Reading an antibody interface with a bacterial SMI1/KNR4 family protein

A tryptophan on a helix, with acidic side chains close by, is the landmark of this site on a bacterial SMI1/KNR4 family protein. An antibody Fv covers that helix and the loops and helices around it.

The target sequence is: MRMNDLIQRVVRACPDRRNPDCASAAEVMRRLGVAPHCDMWMFYMAINGALPSVSGRLELLRIVGPGIPKIPDQAEYVWDRYELPANFLPLSSDEGEGMYLYDMSTEEVHDYCLARHDQFVTGQEQPRWERFHGFMMWYLGEASGT

The starting antibody is: VH: QVQLQESGPGLVKPSETLSLTCTVSGFSVSHDFWHWVRQAPGKGLEWLGVIDPHGSTYYNTPFTSRLTISVDTSKNQFSLKLSSVTAADTAVYYCARLVGPDGSHWGQGTLVTVSS VL: EIVLTQSPDFQSVTPKEKVTITCRASQSIFLSLHWYQQKPDQSPKLLIKHAFFQASGIPSRFSGSGSGTDFTLTINSLEAEDAATYYCQQSYSQPYTFGQGTKLEIK

Backbone model:
């Protein structure tokens, strides 16, 4: 499934989650260093996060709007609190001492666990998803042929 | 509020061990990264090392054989030992929580002089 | 190890003028660059974290910009109390490193 097809399915299912302000989202992602036209960029240009998910998964953060925390706010927090390199963006809050981390340098997504922080920062932890698209397919319950 | 305070001898003889303690108040020492930084008189800041929430330590390359950072959770303290000191180790020593969600926190600094 | 090179080493500036201090990293550190102010006989004070976020309680005249290897601290309307030494510091990889410092004096 292409990223555009996935975005259209999300918009049909959750029209309230459309990004109301593409210009602000583009500016936020530019400041954070998200590459234009990558899968993550395309997703957040159209969708503002906080999607319903399969049970037991962490809620995704918004990219823009009045809600706190948003991705840039949470990024500053995890860079400071967890001393994570700034190429990692949190896609979720740090509830349960874990979060989903997007690596801007590789486009991979990690299922981060604080208990294995040392292994993560020394590069011993493997990403759980090779690309943002695969993470979203999993998050929405579509990756297993559902 | 998080506060840090260095304590220890201000004078150390050459070849002996410099030993400093940082007392942390307002936050648990076992829940963050705690750093040591020094500044020789009239010079810039030099990062010495860090201890993480799991007790793992990371030292700056010149100090890997001489530096020990440790934590005492019962006293809410972390400590620095620098062995085999010379006059080149004379500096103001700071304990710090470098960058965090509510800024950075530094001790007031303590001057340690290495002299006969 | 990542070397941070500040420019200039020293600057004397008239009050209310704009000041720009630069920090160049020897490799990409993304946004993991922080700015500190240190006055004589005082501990360093965080001004800017992660290239552009102001620390709590820092006056709005202090701003940061840049990413990757080239970073800038800007003071838009200099005040007499801003006379200090300024350091950049990276937290991208250990060992953490500081720039050599920029001493700022007010005319």
């Amino acid at each position: 499934m292409r990223m555009n097809d996935l975005i259209q399915r999300v918009v049909r299912a959750c029209p309230d989650r459309r990004n109301p302000d593409c210009a602000s989202a583009a500016e936020v992602m530019r400041r954070l260093g998200v590459a234009p036209h990558c899968d993550m960029w395309m997703f957040y240009m159209a969708i503002n996060g906080a999607l319903p998910s399969v049970s037991g998964r962490l809620e995704l953060l918004r990219i823009v709007g009045p809600g706190i925390p948003k991705i840039p706010d949470q990024a500053e927090y995890v860079w400071d609190r967890y001393e994570l390199p700034a190429n990692f963006l949190p896609l979720s809050s740090d509830e349960g001492e874990g979060m989903y981390l997007y690596d801007m340098s590789t486009e991979e997504v990690h299922d981060y666990c604080l208990a294995r922080h040392d292994q993560f920062v020394t590069g011993q932890e493997q990403p759980r998803w090779e690309r943002f698209h695969g993470f979203m397919m999993w998050y929405l319950g579509e990756a297993s042929g559902t | 509020q998080v506060q840090l305070q260095e304590s220890g001898p201000g004078l150390v003889k050459p070849s002996e061990t410099l030993s400093l303690t940082c007392t942390v108040s307002g936050f648990s020492v076992s829940h963050d990264f705690w750093h040591w930084v020094r500044q020789a008189p009239g010079k810039g800041l030099e990062w010495l090392g860090v201890i993480d929430p799991h007790g793992s330590t990371y030292y700056n390359t010149p100090f890997t054989s001489r530096l020990t950072i440790s934590v005492d959770t019962s006293k809410n303290q972390f400590s620095l030992k620098l062995s085999s000191v010379t006059a080149a180790d004379t500096a103001v020593y700071y304990c710090a929580r470098l960058v965090g969600p509510d800024g950075s926190h530094w001790g007031q600094g303590t001057l340690v002089t290495v002299s006969s | 190890e990542i070397v941070l090179t500040q420019s200039p080493d020293f600057q004397s500036v008239t009050p209310k003028e704009k000041v720009t201090i630069t920090c160049r990293a020897s490799q990409s550190i993304f946004l993991s660059l922080h700015w500190y102010q240190q006055k004589p006989d005082q501990s360093p004070k965080l001004l800017i974290k992660h290239a552009f976020f102001q620390a709590s309680g820092i006056p709005s005249r202090f701003s940061g910009s840049g990413s990757g290897t080239d970073f800038t601290l800007t003071i838009n309307s200099l005040e007499a109390e801003d006379a200090a030494t300024y350091y950049c510091q990276q937290s991208y990889s250990q060992p953490y490193t500081f720039g050599q410092g920029t001493k700022l004096e007010i005319k």

All structures and outcomes here are computed, so they are forecasts of binding rather than measurements. H: and L: mark heavy- and light-chain residues, numbered sequentially along each chain, and residues without a prefix belong to the target. Each design is made from and compared with the working design, the best so far.

The first substitution is L:Phe52→Glu in CDR-L2, where the ring only grazes Arg31. Predicted affinity decreases sharply, and the antibody can no longer be placed reliably on the target. Glutamate might seem a natural partner for arginine, but this loop also faces Glu76 and Asp80, which may repel it.

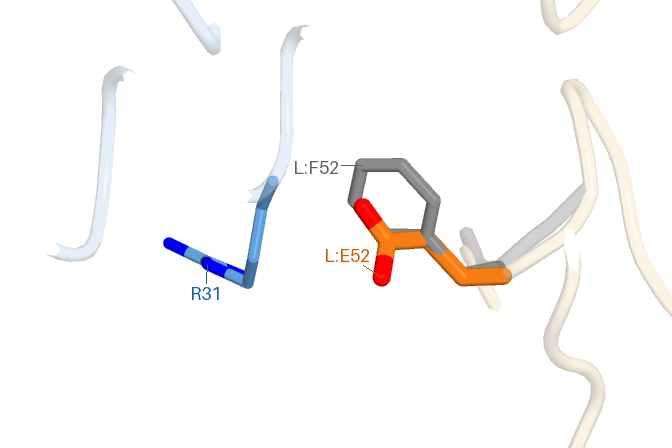
L:Phe52→Glu near Arg31, overlaid on the earlier pose, with the old side chain gray, the new one orange and target residues blue. Each close-up shows one of several predicted models, with close polar atoms joined by dashes; only those that persist from model to model count as bonds in the text.

H:His54→Gly removes a CDR-H2 side chain that lightly brushes Leu114 and Asp118. The result is a large predicted gain, and this becomes the working design. Glycine makes no lasting contact, but the H:His31 backbone now hydrogen-bonds to Arg81, L:Phe30 reaches Met104 and L:Tyr92 meets Asn87. Removing the ring probably lets the whole antibody settle more closely.

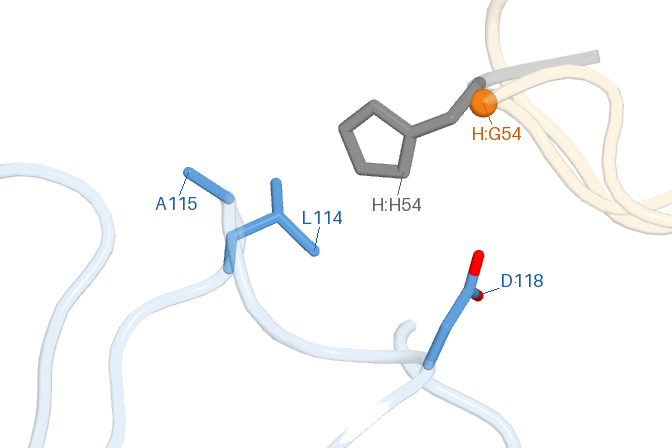
H:His54→Gly beside Leu114, Ala115 and Asp118.

H:Gly54→Thr puts a small, branched side chain at that now contact-free position. Predicted affinity decreases, so glycine stays. Threonine just skims Leu114 and Ala115, while L:Leu31 loses its contact with Leu32. In this setting, it seems to add bulk without finding a partner for its hydroxyl.

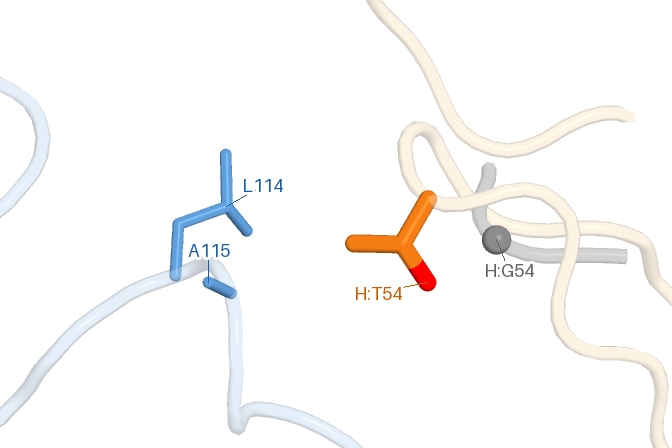
H:Gly54→Thr with Leu114 and Ala115.

In CDR-H3, H:Pro101→Trp replaces a residue resting against Asp80 and Arg81. A large predicted loss follows, and proline is retained. No dependable binding pose emerges; the indole may be too big for this spot against the helix, and the loop may also need proline's rigidity.

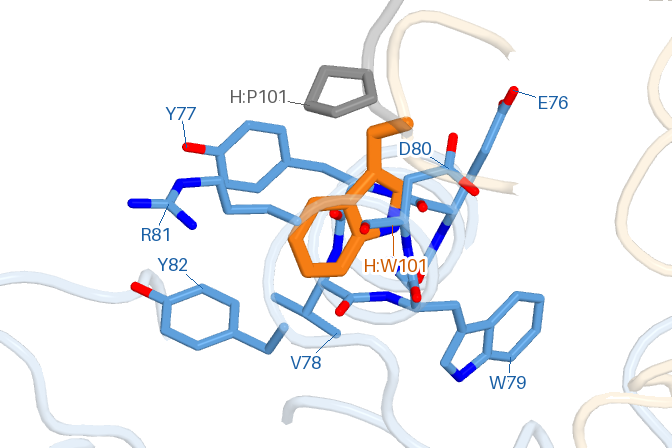
H:Pro101→Trp overlaid on the earlier pose, along the target stretch from Ala75 to Tyr82.

L:Phe53→Tyr adds a hydroxyl to a CDR-L2 ring that lies against Glu76. Predicted affinity decreases greatly, and the substitution is dropped. The pose is too uncertain for contacts to explain why, though burying a polar group without a well-placed partner could be costly.

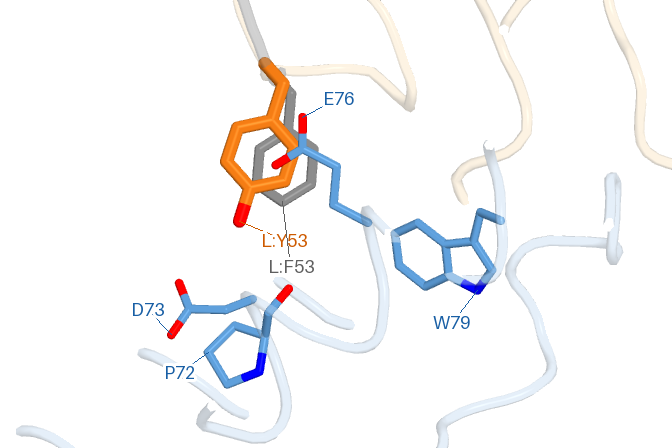
L:Phe53→Tyr overlaid on the earlier pose, near Pro72, Asp73, Glu76 and Trp79.

The next design pairs L:Phe30→Leu in CDR-L1 with L:Tyr92→His in CDR-L3. The phenylalanine covers the loop residues Ala86, Asn87, Met104 and Ser105, and the tyrosine lies over Pro85 and Asn87. Together the substitutions bring a large predicted loss, and neither is kept. The complex has no trustworthy arrangement. Smaller side chains may cover these loops poorly, but neither change can be blamed alone.

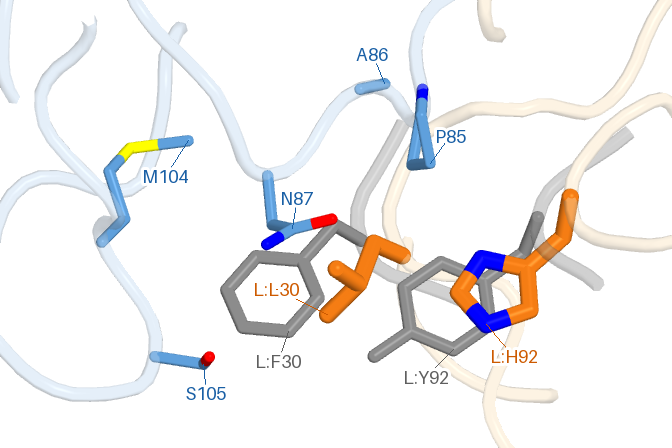
L:Phe30→Leu and L:Tyr92→His with Pro85, Ala86, Asn87, Met104 and Ser105.

On the heavy chain, H:Phe33→Tyr comes with H:Asp52→Asn. The CDR-H1 ring contacts Tyr82, Glu83 and His117, while the CDR-H2 aspartate sits near Asp118. Predicted affinity increases, and both enter the working design. H:Asn52 hydrogen-bonds to Asp118, plausibly replacing repulsion with attraction. H:Tyr33 stays against Tyr82 and Glu83 and bonds to the Tyr82 backbone, but leaves His117. Elsewhere, H:Arg97 gains a salt bridge with Glu83 and a hydrogen bond to the Asp80 backbone, while H:His31 loses its bond to Arg81. This comparison cannot divide the credit between the substitutions.

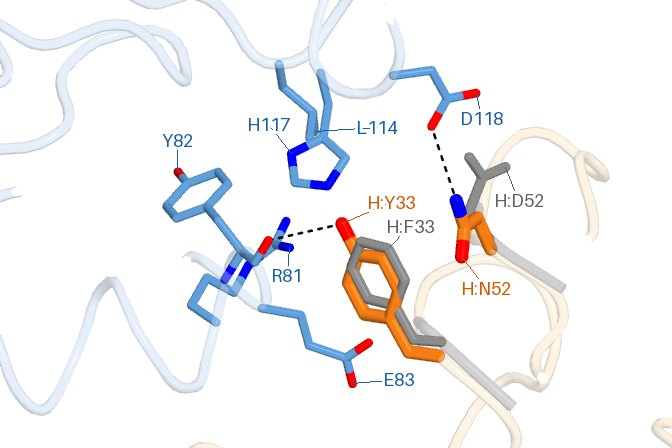
H:Phe33→Tyr and H:Asp52→Asn among Tyr82, Glu83, His117 and Asp118.

H:Tyr33→Phe then removes the hydroxyl bonded to the Tyr82 backbone, while H:Gly54→Thr adds a side chain where there is no stable contact. The pair yields a predicted gain and is carried forward. H:Phe33 regains His117, and H:Thr54 hydrogen-bonds to Asp118. H:Pro53 also settles against Leu114, H:Tyr58 against Asp118 and H:Val99 against Asp80.

This design differs from the earlier, less favored threonine design only in having asparagine at H:52, which isolates a predicted benefit for that residue. Threonine may be able to engage Asp118 only once the nearby negative charge on the antibody is gone.

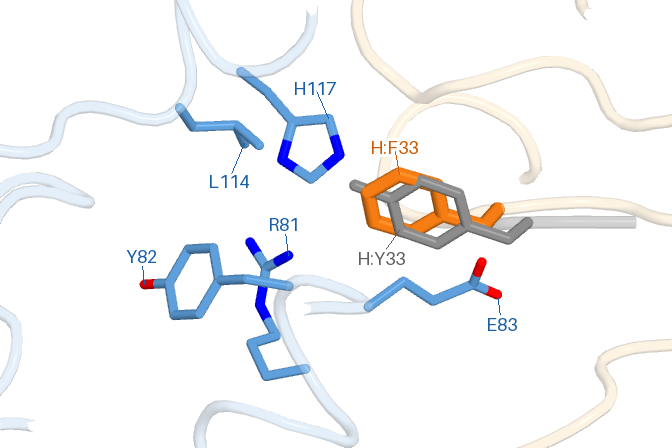
H:Tyr33→Phe with Arg81, Tyr82, Glu83, Leu114 and His117.

In CDR-L1, L:Phe30→Leu is combined with L:Leu31→Glu. The ring spans the target loops bearing Ala86 and Met104, and the original leucine touches Leu32 and Trp79. The predicted loss is large, leaving the working design unchanged. No reliable pose is found. A charge beside hydrophobic residues and reduced loop coverage could both contribute.

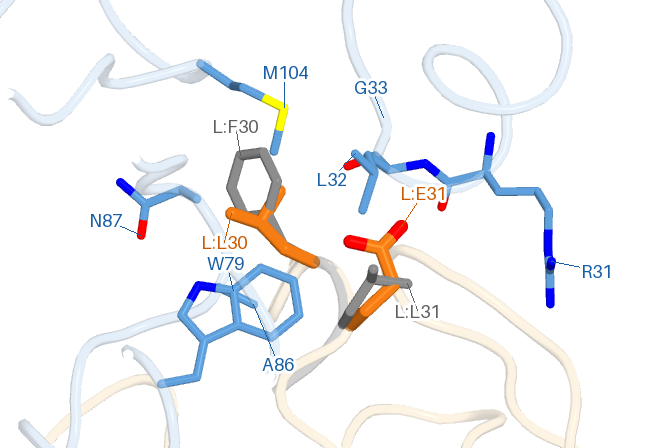
L:Phe30→Leu and L:Leu31→Glu overlaid on the earlier pose, near Leu32, Trp79, Ala86, Asn87 and Met104.

L:Tyr96→Lys exchanges a CDR-L3 residue hydrogen-bonded to Glu83 for a positive one. Predicted affinity is essentially unchanged, and tyrosine stays. Lysine makes only glancing contact with Glu83, with no salt bridge, and H:Val99 slips off Asp80. General charge attraction may offset the lost contacts.

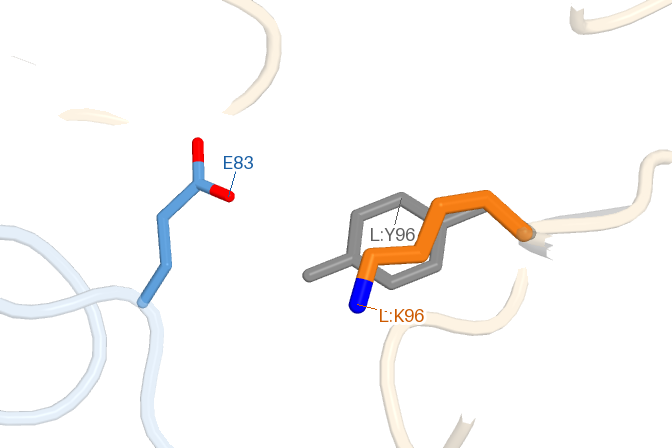
L:Tyr96→Lys beside Glu83.

H:Phe33→Tyr returns alongside H:Asn52→Pro, altering the ring on Tyr82, Glu83 and His117 and the amide bonded to Asp118. Predicted affinity decreases, and the pair is set aside. Tyrosine again trades His117 for the Tyr82 backbone bond. Proline scarcely reaches Asp118, and both H:Pro53 on Leu114 and H:Tyr58 on Asp118 lose their packing. Proline cannot donate a hydrogen bond and may reshape CDR-H2, although its effect is not isolated.

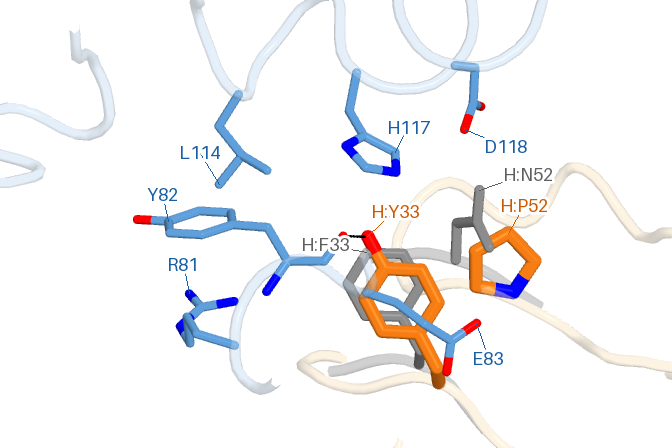
H:Phe33→Tyr and H:Asn52→Pro near Tyr82, Glu83, Leu114, His117 and Asp118.

L:Leu31→Phe enlarges the hydrophobic side chain touching Leu32 and Trp79. This gives a predicted loss, so leucine remains. The ring keeps Leu32 but misses Trp79, while L:Phe30 parts from Ala86 and L:Phe52 from Arg31. Shape appears to matter here as well as hydrophobicity.

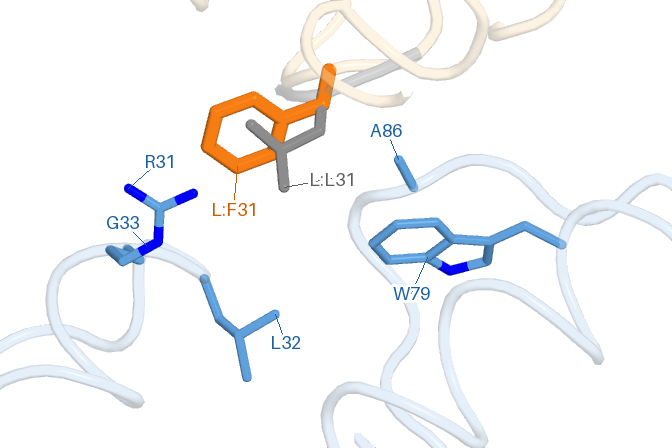
L:Leu31→Phe with Arg31, Leu32, Gly33, Trp79 and Ala86.

Another design joins H:Phe33→Tyr to H:Pro101→His. The phenylalanine meets Tyr82, Glu83 and His117, and the proline now rests on Tyr77, Asp80 and Arg81. Predicted affinity decreases, and neither is adopted. Histidine keeps proline's partners, and tyrosine makes the same trade as before. However, H:Thr54 loses its bond to Asp118, H:Pro53 leaves Leu114 and H:Val99 leaves Asp80. Either larger side chain might be nudging the heavy chain out of place.

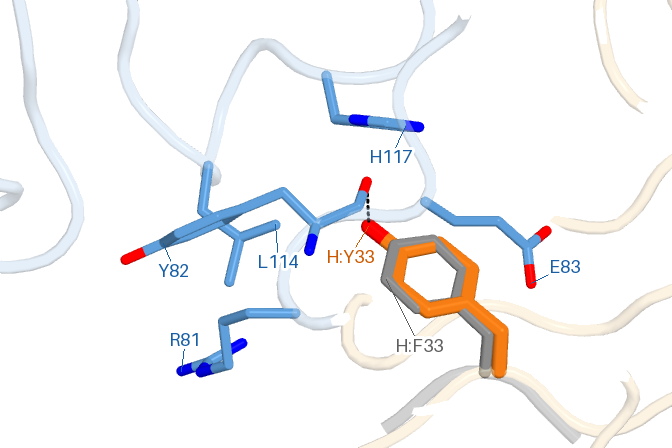
H:Phe33→Tyr beside Arg81, Tyr82, Glu83, Leu114 and His117.

L:Leu31→Tyr places a hydroxyl-bearing ring where leucine meets Leu32 and Trp79. The outcome is a predicted loss, and leucine is kept. Tyrosine contacts Leu32 and hydrogen-bonds to the Arg31 backbone, but gives up Trp79. Packing also lapses between L:Phe30 and Ala86, L:Lys49 and Asp80, and H:Tyr58 and Asp118. The new bond apparently cannot pay for the poorer fit.

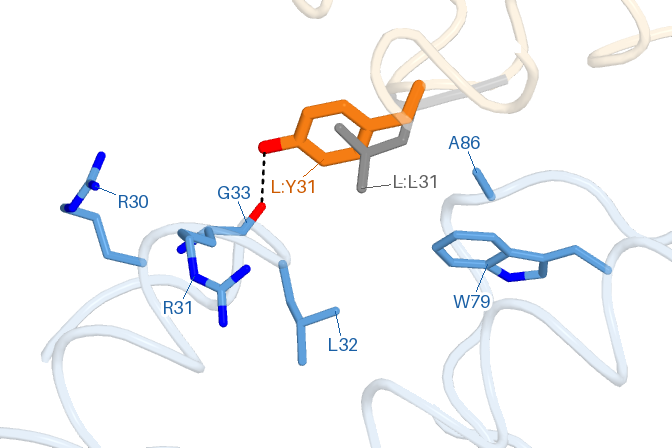
L:Leu31→Tyr near Arg31, Leu32, Trp79 and Ala86.

L:Phe30→Gly and L:Tyr92→Leu replace the rings that together cover Pro85, Ala86, Asn87, Met104 and Ser105. Predicted affinity decreases steeply, and the working design stands. Glycine holds no persistent contact, and leucine only brushes Pro85 and Asn87. Trp79 loses L:Leu31 and meets L:Phe53 instead. Although the substitutions are not separated, the result again suggests that these loops suit broad aromatic faces.

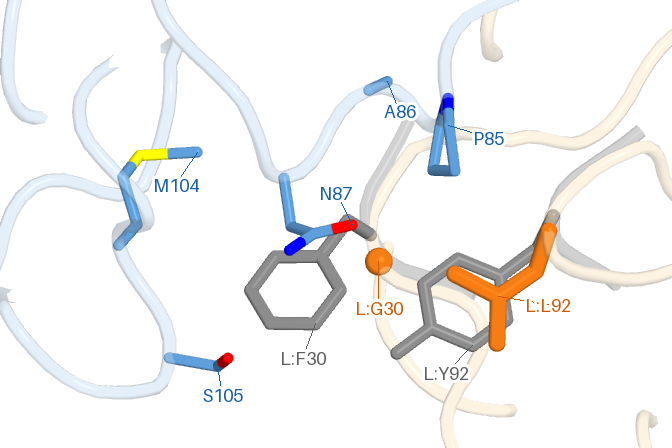
L:Phe30→Gly and L:Tyr92→Leu with Pro85, Ala86, Asn87, Met104 and Ser105.

The best design overall carries H:Asp52→Asn and H:His54→Thr, with a confidently modelled interface and a large predicted gain over the start.

Its sequence is: VH: QVQLQESGPGLVKPSETLSLTCTVSGFSVSHDFWHWVRQAPGKGLEWLGVINPTGSTYYNTPFTSRLTISVDTSKNQFSLKLSSVTAADTAVYYCARLVGPDGSHWGQGTLVTVSS VL: EIVLTQSPDFQSVTPKEKVTITCRASQSIFLSLHWYQQKPDQSPKLLIKHAFFQASGIPSRFSGSGSGTDFTLTINSLEAEDAATYYCQQSYSQPYTFGQGTKLEIK

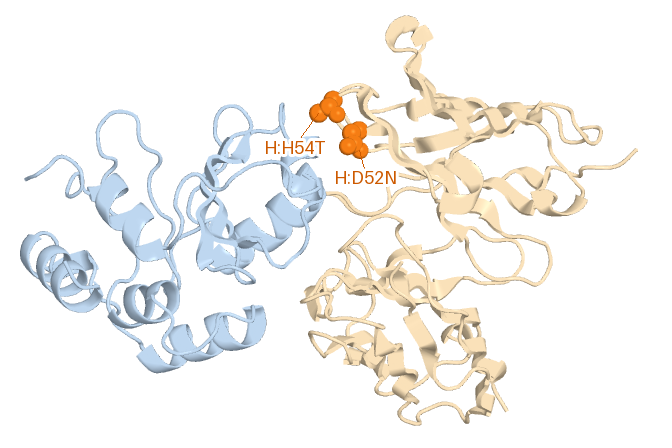
The whole final complex, with the target pale blue, the antibody pale orange, and the changed side chains H:Asn52 and H:Thr54 as orange spheres.

The predictions favor neutral hydrogen-bond donors around Asp118: H:Asn52 and H:Thr54, supported by H:Ser56 and H:Tyr58. They disfavor an acid at H:52; when it is present, glycine suits H:54 better than threonine or histidine. Along the central helix, the favored design has compact H:Pro101 against Tyr77, Asp80 and Arg81, L:Phe53 against Glu76, and L:Leu31 touching both Leu32 and Trp79. It also retains the salt bridges from L:Lys49 to Glu76 and Asp80 and the hydrogen bonds from L:His50 to Asp80 and H:His35 to Glu83, though no substitution tests these.

Over the target's loops, the predictions favor keeping the aromatic pair L:Phe30 and L:Tyr92. H:Phe33 also contributes a ring, though its advantage over tyrosine is never isolated, and L:96 tolerates tyrosine or lysine. They argue against glutamate at L:52, tyrosine at L:53, aromatic rings at L:31 and tryptophan at H:101. On the weaker evidence of paired substitutions, they also discourage glutamate at L:31, proline at H:52 and histidine at H:101.